# Variants of a minibinder against an endoglucanase CBM3 domain

The starting design was a helical minibinder of 63 residues that the modelling could not seat reliably on its target, the CBM3 carbohydrate-binding domain of a Bacillus subtilis endoglucanase. Every structure and binding outcome here is a prediction, with no affinity measurement behind it.

Target sequence: QENGISVQYRAGDGSMNSNQIRPQLQIKNNGNTTVDLKDVTARYWYKAKNKGQNFDCDYAQIGCGNVTHKFVTLHKPKQGADTYLELGFKNGTLAPGASTGNIQLRLHNDDWSNYAQSGDYSFFKSNTFKTTKKITLYDQGKLIWGTEPN

Starting binder: SLEDLLREMEGSGDFEARINAQQIRQMYASGAARSAEVRENIRRLANEARELLQQFREQQRRQ

The two are predicted to dock like this:
Amino acid sequence: QENGISVQYRAGDGSMNSNQIRPQLQIKNNGNTTVDLKDVTARYWYKAKNKGQNFDCDYAQIGCGNVTHKFVTLHKPKQGADTYLELGFKNGTLAPGASTGNIQLRLHNDDWSNYAQSGDYSFFKSNTFKTTKKITLYDQGKLIWGTEPN
Amino acid sequence: SLEDLLREMEGSGDFEARINAQQIRQMYASGAARSAEVRENIRRLANEARELLQQFREQQRRQ
């Protein structure tokens, strides 16, 4: 009966060092009003170490064509993050109790060098979906779920 | 042969194997495979794919 959306996460690639980052996400509406996805963004916080970043949507129940992205480099690095991936959506709604279903993403550096996923703010090793406050959600740019890194 | 493996991965019913094949092809197309680090990553992805394809074949034999 509480308002708000939350995010569940699992690591598609749980390796501490890997040439890819594979966040898998589901956004769930735990509230009692319909949520308009075009107003929702999510941020995955990690270390890109000033390398150019590339994004692929491998699968999304809502359609990969519905998923938008951008990478934002932080002015000042934070604990576990110098960059965030910001996900958005072109359309769709979440009725009360509904979820986006699985969204499977893949990131790689321009040069395909390794990431050090251990220590990334949003990353944790789990092969099952778990609710996390380390991936943050926004409604029209206002933080409504989770805690940004310091 | 890597090309033979890539074709098998792309034609498999295993989603992860197909994704790994796409990544390997992207690494070659970008020219990144000139780097020894990237070639080692390719080898790792190919080995993972061989394991996935073996598991997939074992499941298919159960019919």

All mutations were in the binder. Each variant was built from and compared with the reference, meaning the best design so far.

## 1. Q23D and N41Q

Q23D in helix 2, with N41Q in helix 3, was predicted to impair binding. One added a negative charge and the other lengthened an amide side chain, but neither design had a pose reliable enough to explain the loss.

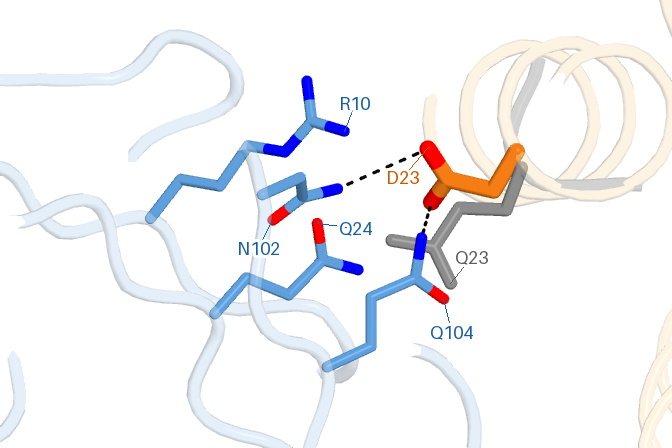
Q23D near target Arg10, Gln24, Asn102 and Gln104 (blue), with the old side chain gray, the new one orange and the old binder overlaid on the new pose. Each close-up shows one of several predicted models, with close polar atoms joined by dashes; some don't hold up in repeat predictions, and the text doesn't count them.

## 2. Q26E and R44A

With Q26E in helix 2 and R44A in helix 3, computed binding went down. Both made the binder more negative, but its placement remained uncertain, so no contact could be blamed.

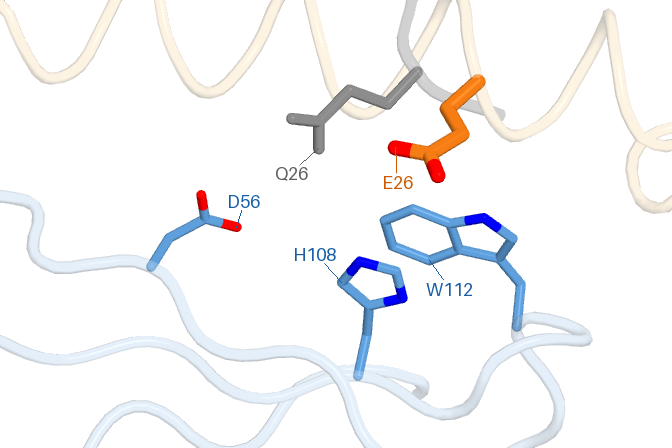
Q26E with target Asp56, His108 and Trp112.

## 3. R44Q

R44Q scored below the reference. Glutamine is polar but uncharged, so arginine's charge or reach may have mattered, though there was no dependable pose to check.

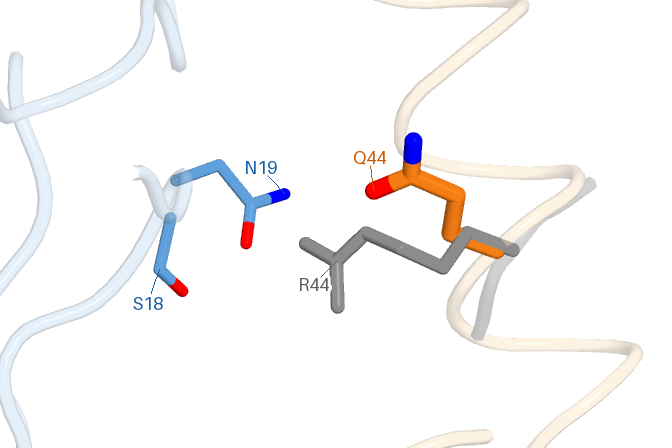
R44Q with target Ser18 and Asn19.

## 4. N41F

Predicted binding was weaker with N41F. An aromatic ring replaced a small hydrogen-bonding amide, and the binder still found no definite seat.

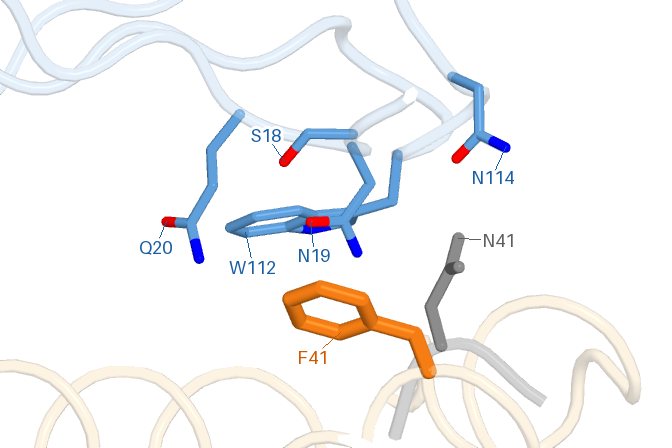
N41F with target Ser18, Asn19, Gln20, Trp112 and Asn114.

## 5. E16Y

E16Y, in helix 2, was predicted to be tolerated, scoring about level with the reference. Trading the acid for a phenol left the pose unresolved, and the mutation was not kept.

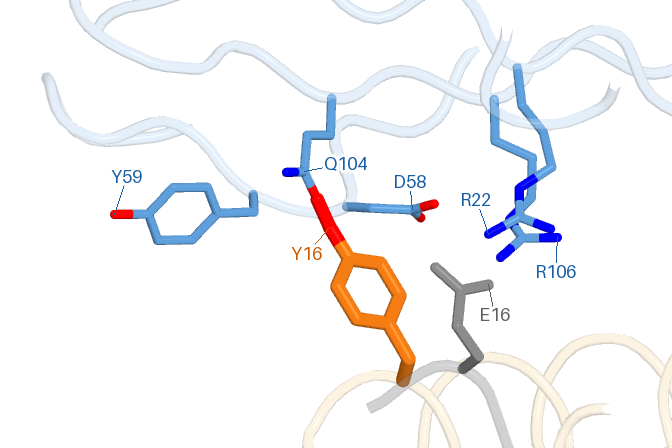
E16Y with target Arg22, Asp58, Tyr59, Gln104 and Arg106.

## 6. R44S

R44S was predicted to be damaging. Like glutamine, the much shorter serine failed to stand in for arginine, again without trustworthy contacts to say why.

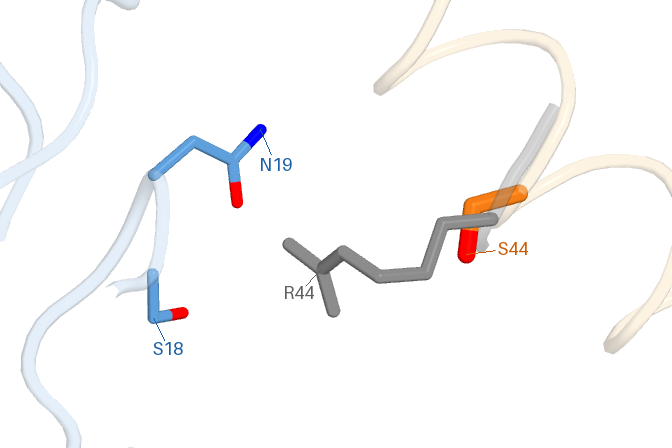
R44S with target Ser18 and Asn19.

## 7. Q23D and E58Q

Pairing Q23D with E58Q, late in helix 3, lowered computed binding. Net charge was unchanged and the pose was still too uncertain to interpret. The starting design remained the reference.

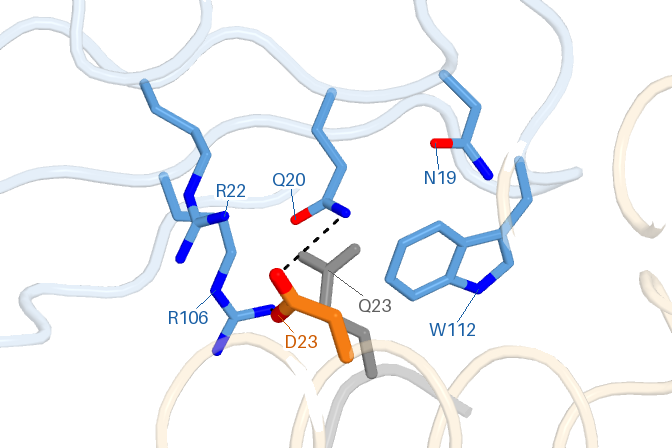
Q23D with target Gln20, Arg22, Arg106 and Trp112.

## 8. Q23D and Q26R

Q23D with Q26R was predicted to improve binding greatly, and this variant became the reference. The binder now took a well-defined pose. Its Asp23 formed salt bridges with target Arg22 and Arg106, hydrogen-bonded to target Gln20 and lay against target Trp112. Its Arg26, a helical turn away, paired with target Asp56 and also rested on Trp112, despite the nearby positive charge of target Arg106.

Q23D had appeared in two losing variants, which suggests that Arg26 mattered, but Q26R was not tested alone and the gain belongs to the pair.

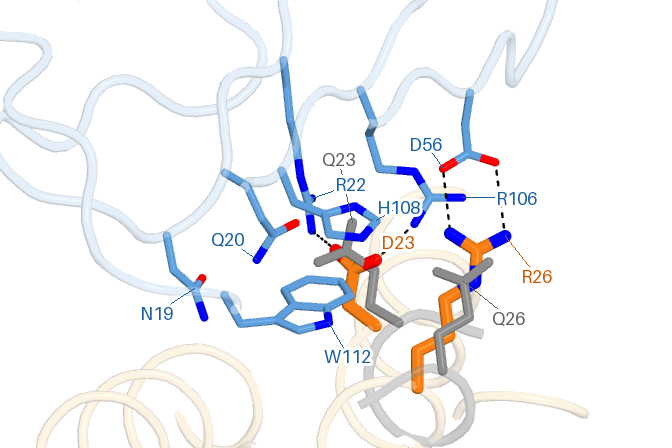
Q23D and Q26R with target Gln20, Arg22, Asp56, Arg106 and Trp112.

## 9. Q22K and R44A

Computed binding fell sharply with Q22K and R44A. In the reference, binder Gln22 on helix 2 hydrogen-bonded to target Arg106, while binder Arg44 made a salt bridge with target Asp13 and a hydrogen bond to target Ser18. The variant could no longer be placed reliably, perhaps because both helices lost a polar anchor at once.

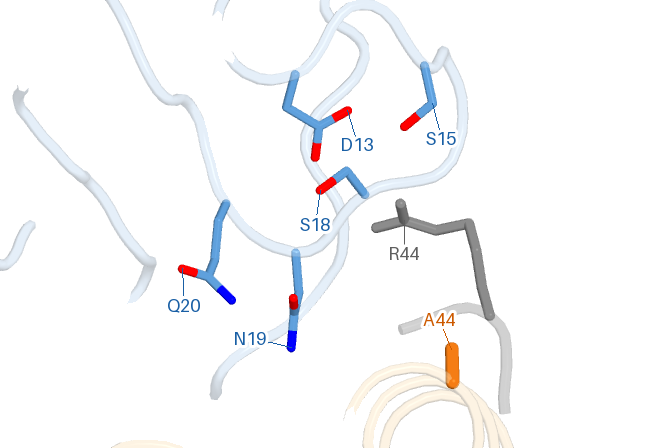
R44A with target Asp13, Ser15 and Ser18.

## 10. L45M

L45M, in helix 3, scored below the reference. Leucine had only grazed target Gln20 and Arg22, and methionine was just as marginal against target Asn19 and Gln20. The cost may have been indirect: binder Asp23 lost its salt bridge to target Arg22 and its packing against Gln20, while binder Ile19 left target Asp58 and gained a backbone hydrogen bond to target Arg106.

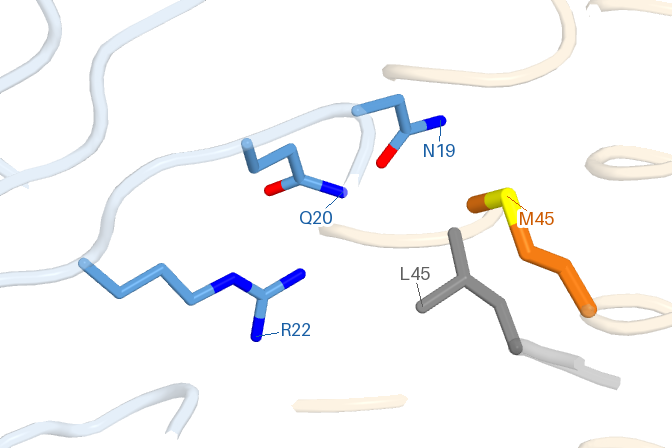
L45M with target Asn19, Gln20 and Arg22.

## 11. D23S and N41H

Predicted binding was stronger with D23S and N41H, and both were carried forward. Binder Ser23 gave up the aspartate's salt bridges but hydrogen-bonded to target Gln20 and Arg106. Binder His41 kept the asparagine's contacts with target Asn19 and Asn114 and also reached target Ser18.

Elsewhere, hydrogen bonds were lost from binder Asn20 to target Arg22 and from binder Glu37 to the target Asn114 backbone. The contacts alone did not explain the gain.

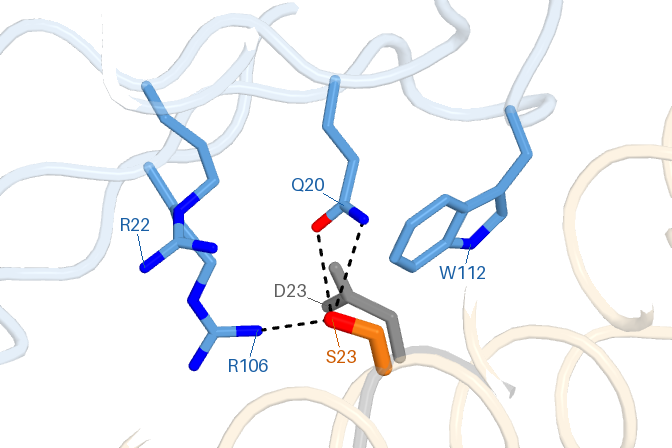
D23S with target Gln20, Arg22, Arg106 and Trp112.

## 12. R44A

R44A, this time alone, was predicted to impair binding. Arginine had formed a salt bridge with Asp13 in a target loop, whereas alanine made no lasting contact. Together with the glutamine and serine variants, this suggests that the position needs a long, positive side chain.

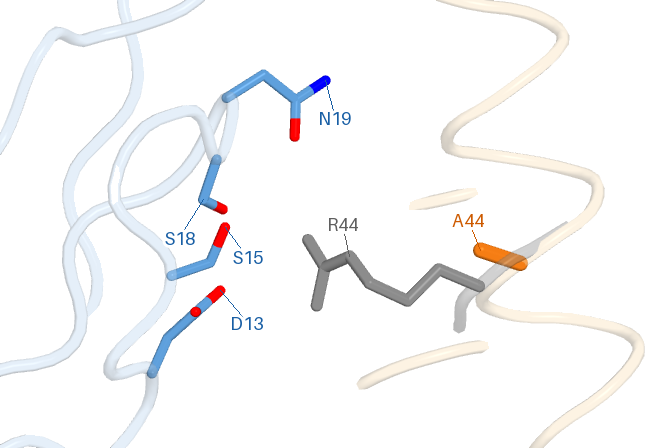
R44A with target Asp13, Ser15, Ser18 and Asn19.

## 13. I19Y and R26Y

I19Y with R26Y, both in helix 2, scored far below the reference. Binder Ile19 had nestled against target Asp58 and Arg106, and binder Arg26 had engaged target Asp56 and Trp112. With two tyrosines, the pose became uncertain. Crowding at position 19 and loss of the salt bridge at 26 are both plausible causes.

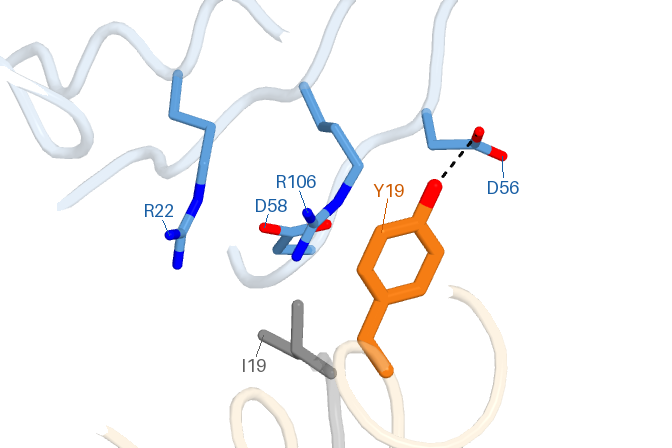
I19Y with target Arg22, Asp56, Asp58 and Arg106.

## 14. F15D

F15D, early in helix 2, was predicted to be severely damaging. The phenyl ring had lain against target Asp58 and Tyr59, and the variant had no reliable placement. Aspartate probably both removed that packing surface and brought a repelling charge toward target Asp58.

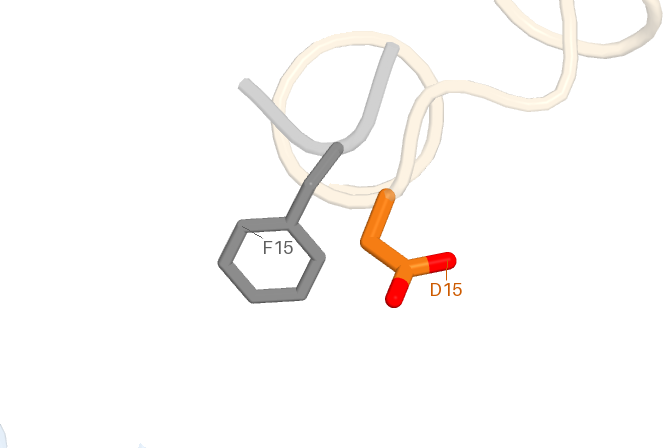
F15D with the old binder overlaid on the new pose and no target residue near enough to draw.

## 15. H41N

Computed binding went up with H41N, which restored the original asparagine and gave a new reference. Binder Asn41 lacked histidine's packing against target Ser18, but kept the contacts with target Asn19 and Asn114 and added a hydrogen bond to the Asn19 backbone. Binder Glu37 also regained its bond to the target Asn114 backbone. The compact amide seems to fit these loops better.

This design differed from variant 8 only by D23S, so the successive gains also favored serine over aspartate at position 23.

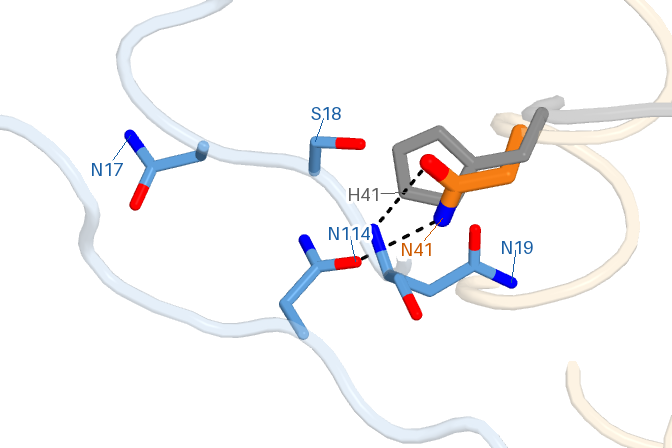
H41N with target Asn17, Ser18, Asn19 and Asn114.

## 16. E16D and R26N

E16D with R26N weakened predicted binding. The shorter acid at binder position 16 retained the salt bridge to target Arg22. Binder Asn26, however, lost the pairing with target Asp56 and only brushed target Trp112. That loss is the likelier cause, although it was not isolated, and new packing by binder Phe15, Ile19 and Ser23 did not compensate.

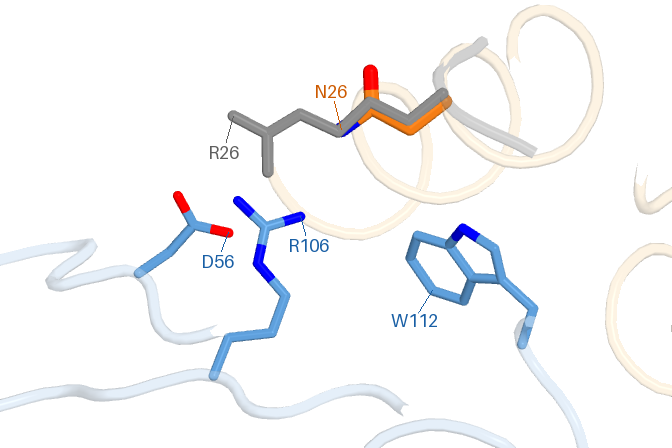
R26N with target Asp56, Arg106 and Trp112.

## 17. F15M and S23D

The variant carrying F15M and S23D scored below the reference. Binder Met15 leaned on target Tyr59, where phenylalanine had touched target Asp58. Binder Asp23 exchanged serine's hydrogen bonds for salt bridges with target Arg22 and Arg106, while binder Glu16 lost its own bridge to Arg22. The two acids may have competed for that arginine, though losing the ring could also account for the result.

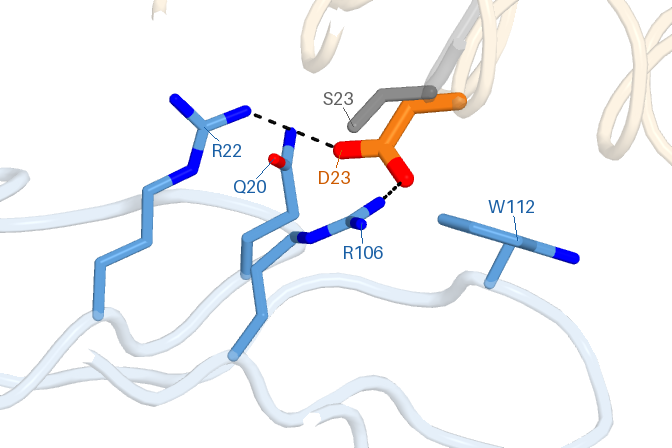
S23D with target Gln20, Arg22, Arg106 and Trp112.

## 18. S23D and N41S

Combining S23D with N41S was predicted to impair binding. Binder Asp23 again paired with target Arg22 and Arg106. Binder Ser41 still contacted target Asn19 and Asn114 but missed the hydrogen bond to the Asn19 backbone, and binder Ile19 traded packing against target Asp58 for Arg22. Either mutation could have contributed, and the added salt bridges again brought no net benefit.

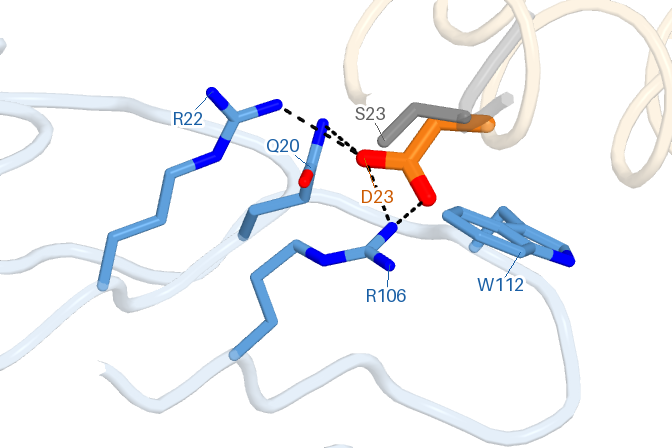
S23D among target Gln20, Arg22, Arg106 and Trp112.

## 19. E16Q and Q22K

E16Q with Q22K left computed binding about unchanged, and the reference stood. Binder Gln16 hydrogen-bonded to target Asp58 in place of the salt bridge to target Arg22, and binder Lys22 lost glutamine's bond to target Arg106. Binder Phe15, Ile19 and Ser23 also shed contacts. Other residues may have compensated, since binder Glu48 now paired with target Arg22 and binder Asn20 bonded to target Arg106.

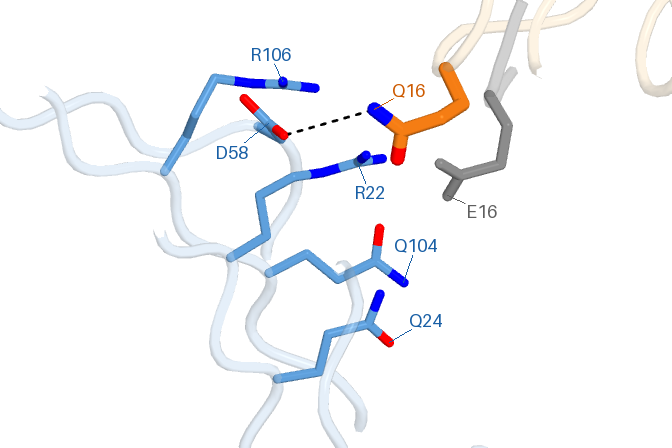
E16Q with target Arg22, Gln24, Asp58, Gln104 and Arg106.

## The final design and the target's preferences

The best design was variant 15, which differed from the start by Q23S and Q26R. Its predicted binding was far stronger, and its interface was modelled with confidence.

Final binder: SLEDLLREMEGSGDFEARINAQSIRRMYASGAARSAEVRENIRRLANEARELLQQFREQQRRQ

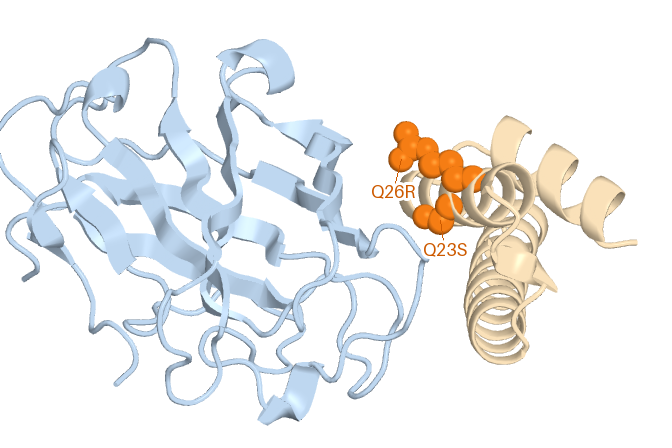
The final complex, with the target pale blue, the binder pale orange and the Q23S and Q26R side chains as orange spheres.

Along binder helix 2, the predictions favored hydrophobic packing beside well-placed polar groups. Phe15 and Ile19 lay against target Asp58, with Ile19 also meeting target Arg106. Position 23 did best with a small hydroxyl bonding to target Gln20 and Arg106, and position 26 with a long cation reaching target Asp56. Binder Arg26, Met27, Ala32 and Val38 gathered around target Trp112. Binder positions 16 and 22 appeared more forgiving.

On helix 3, the predictions favored a compact amide at position 41, linking target Asn19 and Asn114, and arginine at 44, reaching target Asp13, Ser15 and Ser18.

They argued against an acid at binder position 15, a ring at 41, methionine at 45 and shorter neutral residues at 44. Tyrosines at 19 and 26 together were strongly disfavored, and aspartate at 23 ranked below serine despite its salt bridges.